# Minibinder design review: a Rhizobiaceae nucleic acid binding protein

The target is a nucleic acid binding protein from Rhizobiaceae, or possibly one domain of it. Its binding site is a surface of strands and adjoining loops, where aliphatic and aromatic side chains lie among charged ones.

Target sequence: MLKGHALFAVALVFASTVAAQENPYPGRPGLAYPEATPEETASCSDLEKTVSGFNPPVEERVDLWASGPITMVETDKVLWYVAICALPGARVLCVTYSENGMKVGDMVTVRGAMRVQDAHHIVLDPCLASRD

Starting minibinder, 90 residues: MILSEEEFDEFIKKLFEKYSKKYREINKRVLGIEDDEDVEKRYAFHLYYSLVRDLKREKGELDEDEELDEDEFDEEELKEKLREYIKENL

This is the structural model for those sequences.
């Protein structure tokens, strides 16, 4: 009777090994598949390296996880617009539904579906943001 | 309120024009995007999402601090849900 429960515990080991998969975007900090967490979050200074020459297939969703200081918070009552980092480096615009008490100067981690406008302008939409 | 399909589309178009100005201004100012055909499509999704979420909150079907699961819905599904809510409650 009790031995049947031990067999189900083995299945949980496979779930943990899936979560430890290799980085699919080597040399590009912060990039990940949509349901994965990258090995490291991109800092503001990492962003150029992350996006330089990056040309994924048009329909491939690639997520970016980036951390940096908030430089803008604005709203139109439908969306919240949170920007991190600053020029002359890259800026990341996080398009999200909730401000979560964030304000300019806070260190945050943003993550979402990445679209690169150019080496200095990145948008994450949809995006989630959390204070560090 | 009883809305034909055309009246619903016109109502949504007016809301879109009202609220999308900030979205365009932000994209231009922060990202350098002038005009992008995908900008309108992205904002339409967000507008539908926000309206469905707010109606659910008003009906008590979603807590004030809850969000919809945006991965469960595409734009057309949200548009259809919004139409149903308006028909049932107006």
């Amino acid at each position: 009777m009790l031995k049947g429960h031990a067999l189900f515990a083995v299945a949980l080991v496979f779930a943990s090994t899936v979560a430890a998969q290799e980085n699919p975007y080597p040399g590009r900090p912060g990039l990940a598949y949509p349901e994965a967490t990258p090995e490291e979050t991109a800092s503001c200074s990492d962003l150029e390296k992350t996006v330089s020459g990056f040309n994924p297939p048009v329909e491939e969703r690639v997520d970016l996880w980036a951390s940096g200081p908030i430089t803008m918070v604005e709203t139109d009552k439908v969306l919240w617009y949170v920007a991190i980092c600053a020029l002359p480096g890259a800026r990341v615009l996080c398009v999200t539904y909730s401000e979560n008490g964030m304000k300019v100067g806070d260190m945050v981690t943003v993550r979402g579906a990445m679209r690169v406008q150019d080496a200095h302008h990145i948008v994450l939409d949809p995006c989630l943001a959390s204070r560090d | 309120m009883i809305l034909s399909e055309e009246e619903f589309d016109e109502f949504i178009k007016k809301l879109f024009e009202k609220y999308s100005k900030k979205y365009r201004e932000i994209n231009k100012r922060v990202l350098g995007i002038e005009d992008d055909e995908d900008v309108e499509k992205r904002y339409a999704f967000h507008l539908y999402y926000s309206l469905v979420r707010d109606l659910k909150r008003e009906k008590g079907e979603l807590d004030e601090d809850e969000e919809l699961d945006e991965d469960e819905f595409d734009e057309e599904e949200l548009k259809e849900k919004l139409r149903e809510y308006i028909k049932e409650n107006l």

Every structure and binding effect described here is a computed estimate, presumably sensible but never measured.

In the starting design, binder helix 1 lays Y23, I26, V30 and L31 across a patch that includes target M72, L79, Y81 and L93, while binder K22 and R29 form salt bridges with target E74. From helix 2, R42 pairs with target D125, and H46 hydrogen bonds to target Y97 and D125. Each variant is compared with its parent, the best design up to that point, and all mutations are in the binder.

## R to Q at position 42 and Y to F at position 49

The predicted effect of these two helix 2 mutations is negative. Glutamine removes the like-charge approach of R42 to target R115, but it gives up the salt bridge with target D125 and only grazes that residue. F49 rests against target Y97 just as the tyrosine does. The lost salt bridge is the likelier cause, though neither mutation is tested alone.

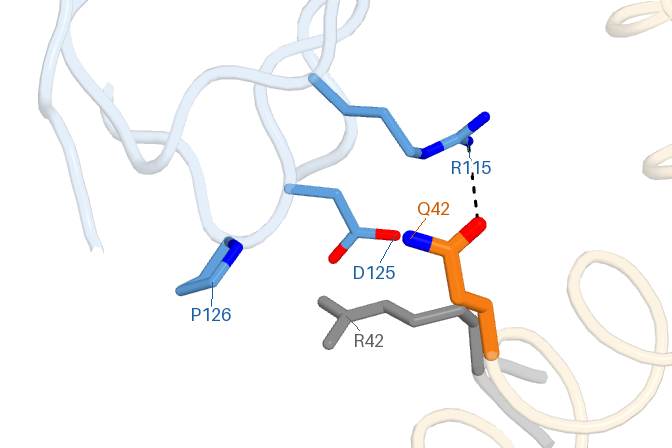
R to Q at position 42 near target R115, D125 and P126, with the old side chain gray, the new one orange and target residues blue. Each close-up shows one of several predicted models, with close polar atoms joined by dashes; the text follows the consensus of the predictions, so the two can differ.

## Y to R at position 19, K to R at 22, Y to W at 49 and D to N at 71

Together, these mutations have a strongly negative predicted effect. In the parent, Y19 lies against target V78, K22 pairs with target E74, Y49 meets target Y97, and D71 brushes target R61. The variant cannot be placed reliably on the target, so its new contacts are unknown and no single mutation can be blamed.

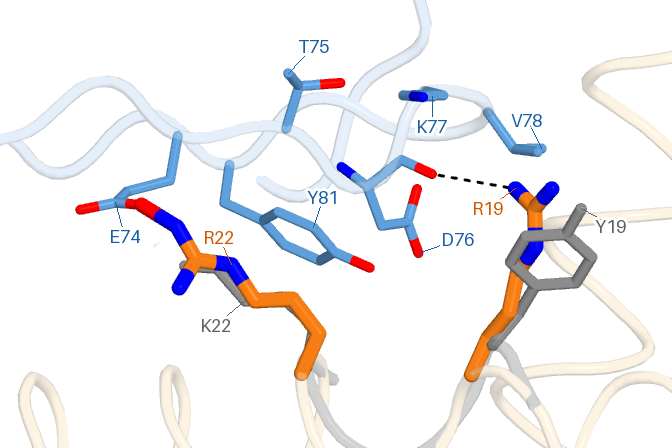
K to R at position 22 and Y to R at position 19, with target E74, D76, V78 and Y81.

## I to V at position 33

Shortening this loop residue has a negative predicted effect. I33 sits against target Q117, which valine hardly reaches. Binder Y23 gains contact with target V95, but this apparently does not make up for the reach that isoleucine's extra carbon provides.

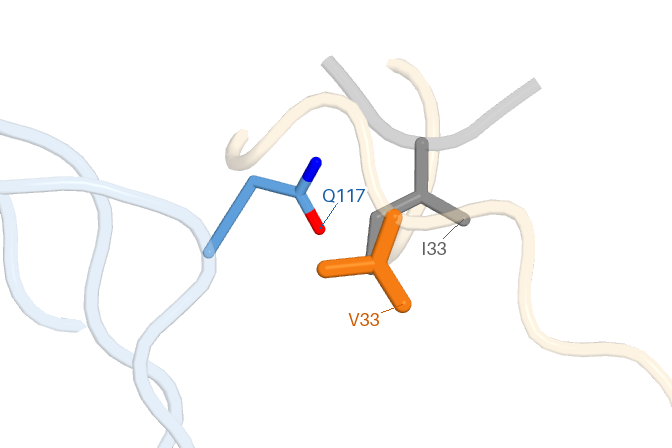
I to V at position 33, beside target Q117.

## Y to Q at position 23

The predicted effect of glutamine at this helix 1 position is strongly negative. The parent's Y23 fits against target L79 and Y81 and hydrogen bonds to target D125, whereas the variant has no dependable bound arrangement. Glutamine can still form hydrogen bonds but has no broad nonpolar face, which suggests that this patch needs the ring.

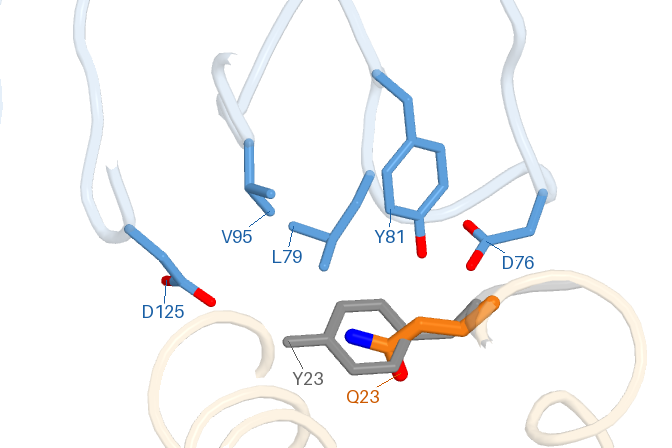
Y to Q at position 23, among target L79, Y81, V95 and D125.

## E to P at position 70

This loop mutation has a positive predicted effect, and the variant replaces the starting design as the parent. E70 contacts target P126, while proline reaches both P126 and target Y97. Binder R53 gains a hydrogen bond to the backbone of target Y97, and binder E67 gains one to target S98, although some packing against target M72, V95 and H121 is lost. Proline's ring suits an aromatic neighbor, and its rigidity may also steady the loop.

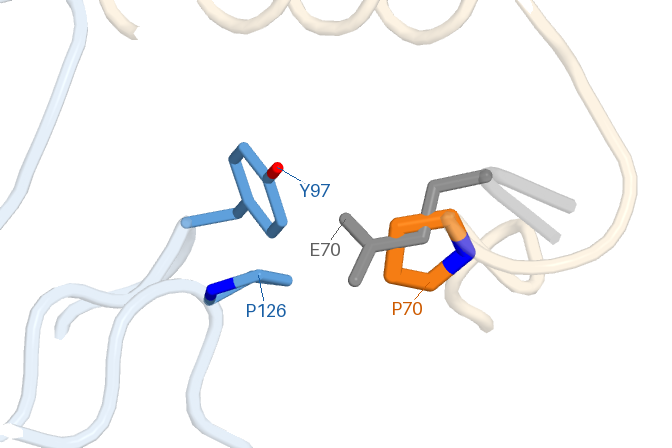
E to P at position 70, with target Y97 and P126.

## Y to P at position 19 and Y to H at position 49

For this pair, the predicted effect is large and negative. The parent's tyrosines lie against target V78 and Y97 respectively, but the variant's placement is too uncertain to read contacts from. Proline may disrupt helix 1, and histidine offers a smaller, more polar ring, so either could contribute.

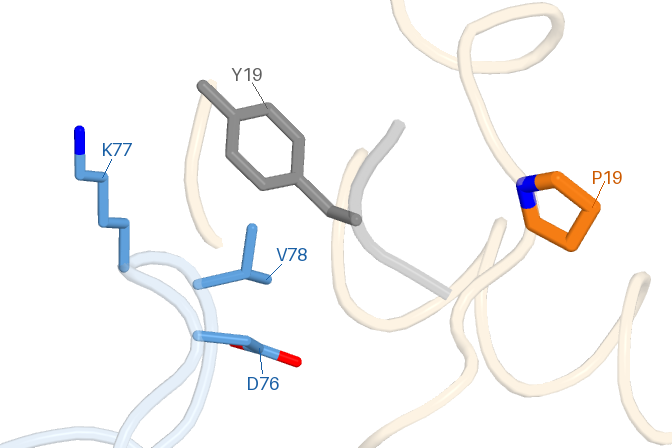
Y to P at position 19, with the variant laid onto the parent's pose near target D76, K77 and V78.

## D to P at position 35

The predicted effect is essentially neutral, and the mutation is not kept. Neither aspartate nor proline holds a steady contact with the target from this loop position. Binder I26 regains target M72 and binder L31 regains target H121, without evident benefit.

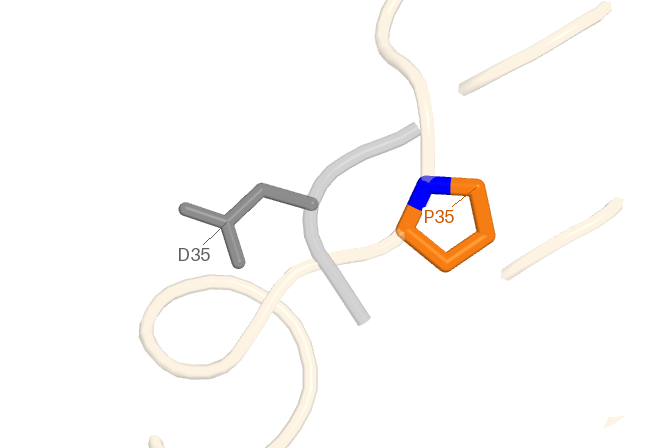
D to P at position 35, with no target residue near enough to draw.

## L to F at position 47 and P to L at position 70

These mutations are negative in their combined predicted effect. L47 in helix 2 touches target V78, while phenylalanine finds no lasting partner. In the loop, L70 keeps target Y97 but loses target P126. Binder E67 also loses its hydrogen bond to target S98, though binder D38 gains a salt bridge with target R115. Both mutated positions give up packing, so either may be responsible.

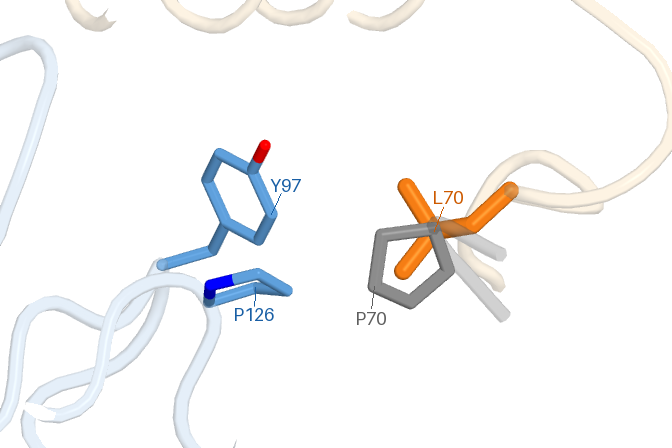
P to L at position 70, next to target Y97 and P126.

## N to L at position 27

Leucine here leaves the prediction about unchanged, and the parent stays. N27 in helix 1 only skims target R115, and leucine makes similarly faint contact with target L93 and V123. The added nonpolar surface probably engages the target too little to matter.

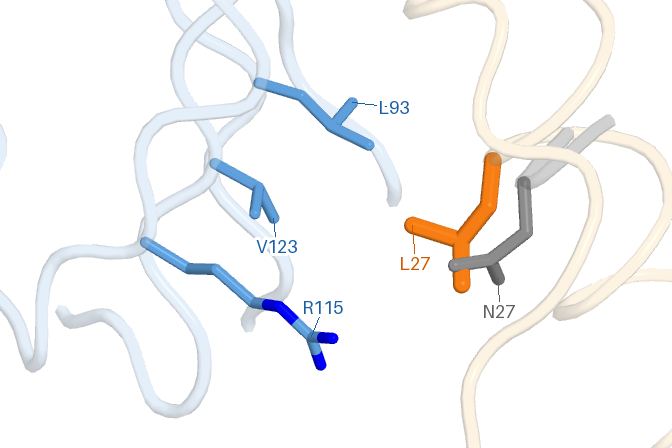
N to L at position 27, with target L93, R115 and V123.

## Y to F at position 19 and L to F at position 47

The two phenylalanines have a negative predicted effect. F19 preserves the tyrosine's contact with target V78, whereas F47 again loses leucine's contact with that residue. Both variants containing F47 fall behind, which points to a poor fit for the larger ring, although that mutation is never isolated.

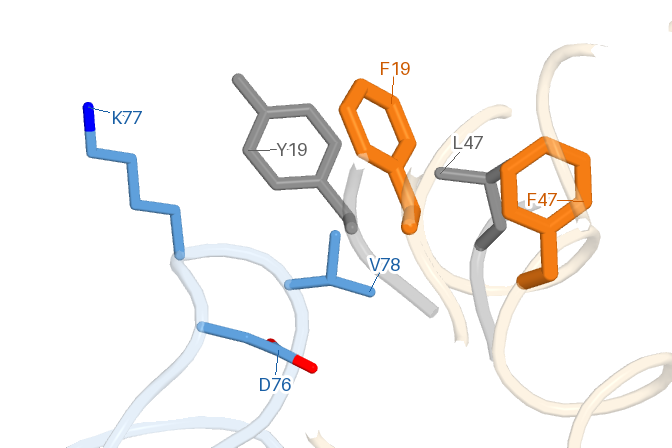
Y to F at position 19 and L to F at position 47, near target D76, K77 and V78.

## D to N at position 69

Removing this loop charge has no appreciable predicted effect, so the parent is retained. Neither side chain engages the target consistently. The hydrogen bond between binder E67 and target S98 disappears, which suggests that it is dispensable.

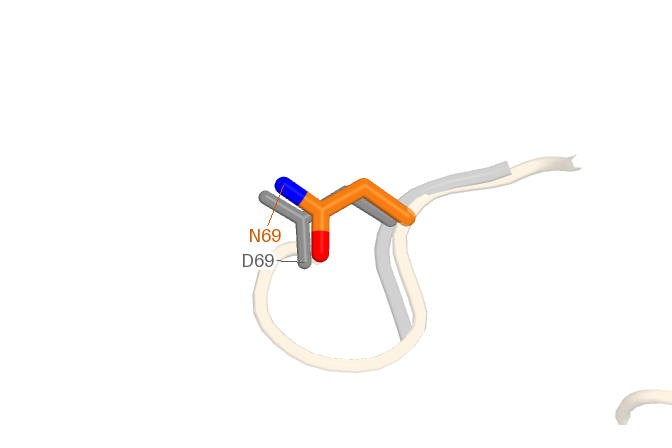
D to N at position 69, with no target residue within drawing range.

## Y to F at position 23, I to V at 26, E to Y at 40 and D to N at 69

The predicted effect is positive, and all four mutations pass into the new parent. F23 loses the hydrogen bond to target D125 but lies against it and target L79, while its backbone hydrogen bonds to target Y81. Set beside the glutamine variant, this suggests that the ring matters more than the hydroxyl.

V26 keeps isoleucine's contacts with target Y81 and L93 but lets go of target E74. In helix 2, Y40 has no steady partner, like the glutamate it replaces, and N69 now lightly brushes target R111 and L128. The gain cannot be assigned to one mutation, though N69 alone is neutral.

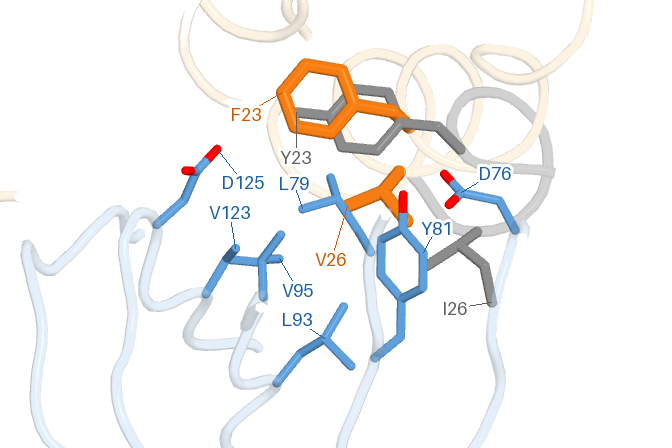
Y to F at position 23 and I to V at position 26, with target L79, Y81, L93 and D125.

## L to N at position 31 and R to F at position 53

A strongly negative predicted effect follows from this pair. L31 contacts target R115 and V123, while asparagine meets target H121 and V123 and hydrogen bonds to the backbone of target I122. F53 loses arginine's hydrogen bond to the backbone of target Y97. Binder F23 also loses its bond to target Y81, and binder P70 parts from target L128. Burying an amide may cost more than its new bond returns, but the loss of R53 could share the blame.

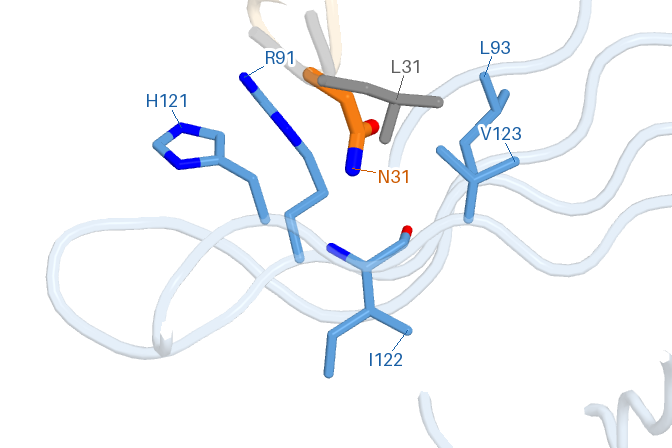
L to N at position 31, with the parent laid onto the new pose near target H121, I122 and V123.

## R to V at position 53 and L to F at position 68

Here the predicted effect is negative. Valine's side chain cannot replace the hydrogen bond from R53 in helix 2 to the backbone of target Y97. In the loop, F68 loses leucine's faint contact with target L128, and binder P70 loses that neighbor too. Both variants lacking R53 fare worse, consistent with a useful role for arginine, though each carries a second mutation.

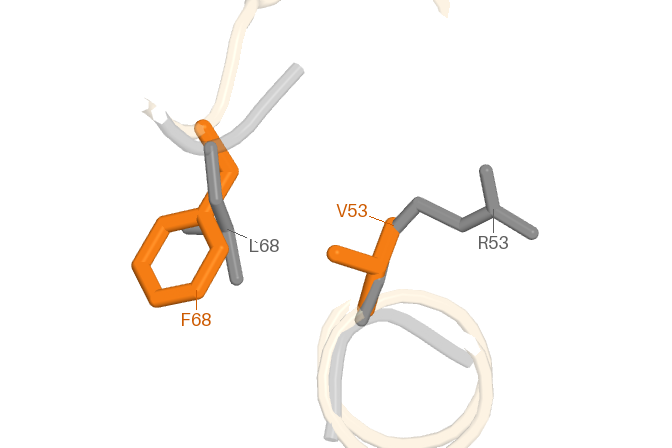
R to V at position 53 and L to F at position 68, with the parent laid onto the new pose and no target residue close enough to show.

## A to L at position 44 and S to V at position 50

These helix 2 mutations bring a positive predicted effect, and both are carried forward. S50 scarcely reaches target V78 and Y97, whereas valine settles against both, a good chemical match for their nonpolar surfaces. Position 44 has no steady target contact before or after. V50 is the more visible explanation, but an indirect contribution from L44 remains possible.

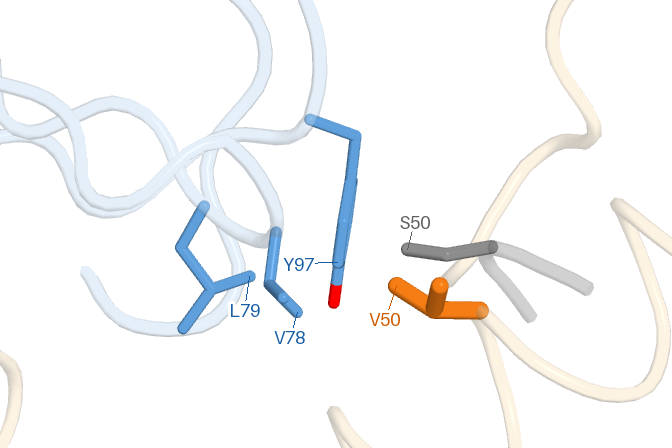
S to V at position 50, with target V78, L79 and Y97.

## E to M at position 67

Methionine is about neutral in predicted effect and is not adopted. E67 in the loop leans on target Y97, while M67 makes no stable contact. Binder R53 loses its hydrogen bond to target Y97, but the like-charge approach of binder D71 to target D63 also disappears. These changes may offset each other, or each may matter little.

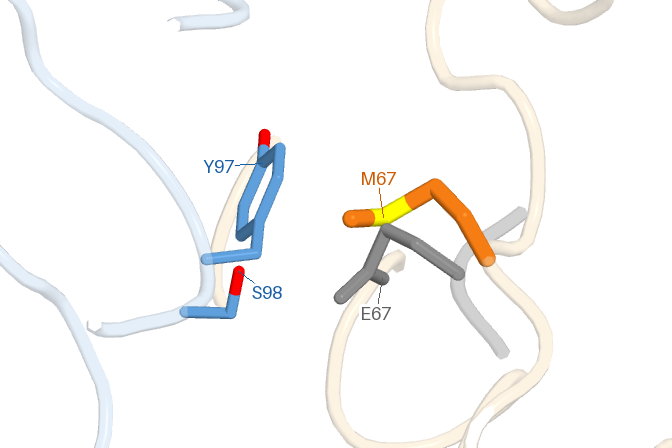
E to M at position 67, near target Y97 and S98.

## G to L at position 32 and H to F at position 46

The predicted effect of this combination is strongly negative. H46 nestles among target L79, V95, Y97, D125 and P126, hydrogen bonding to Y97 and D125. Phenylalanine's ring can form neither bond and contacts only target V78 and L79. The binder shifts, and its K22 and F23 lose contact with target Y81.

In the loop, G32 grazes target Q117, and leucine adds only a light touch on target R115. Losing histidine's polar ring is the likelier cause, though replacing glycine could also strain the loop.

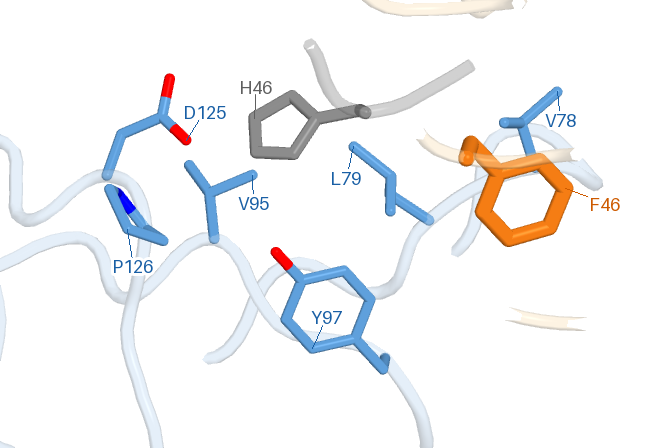
H to F at position 46, among target V78, L79, Y97 and D125.

## The resulting design and what the target wants

The best design is the variant that introduces L44 and V50, and its predicted advantage over the start is large. It also inherits F23, V26, Y40, N69 and P70, and its interface is modelled with confidence.

Final sequence: MILSEEEFDEFIKKLFEKYSKKFREVNKRVLGIEDDEDVYKRYLFHLYYVLVRDLKREKGELDEDEELNPDEFDEEELKEKLREYIKENL

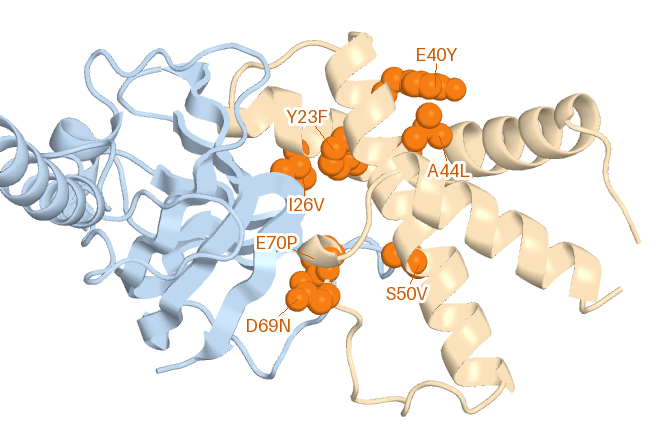
The final complex, with the target pale blue, the binder pale orange and side chains that differ from the start as orange spheres.

On binder helix 1, the predictions favor an aromatic ring at position 23 against target L79, Y81 and V95, with no apparent need for a hydroxyl. Aliphatic residues at 26, 30 and 31 cover the patch around target M72, L93 and V123, and basic residues at 22 and 29 pair with target E74. In the following loop, isoleucine at 33 is preferred to valine for reaching target Q117.

On helix 2, the favored arrangement has histidine at 46 bonding to target Y97 and D125, arginine at 42 pairing with target D125, and arginine at 53 reaching the backbone of target Y97. Binder Y49, V50 and the loop's P70 gather around that same tyrosine, with the proline also meeting target P126.

The predictions argue most directly against glutamine at 23 and valine at 33. Variants with several mutations also caution against phenylalanine at 46 or 47, asparagine at 31, proline or arginine at 19, and replacing binder R42, R53 or P70. The single mutations at 27, 35 and 69, where contact is faint or absent, offer no predicted gain.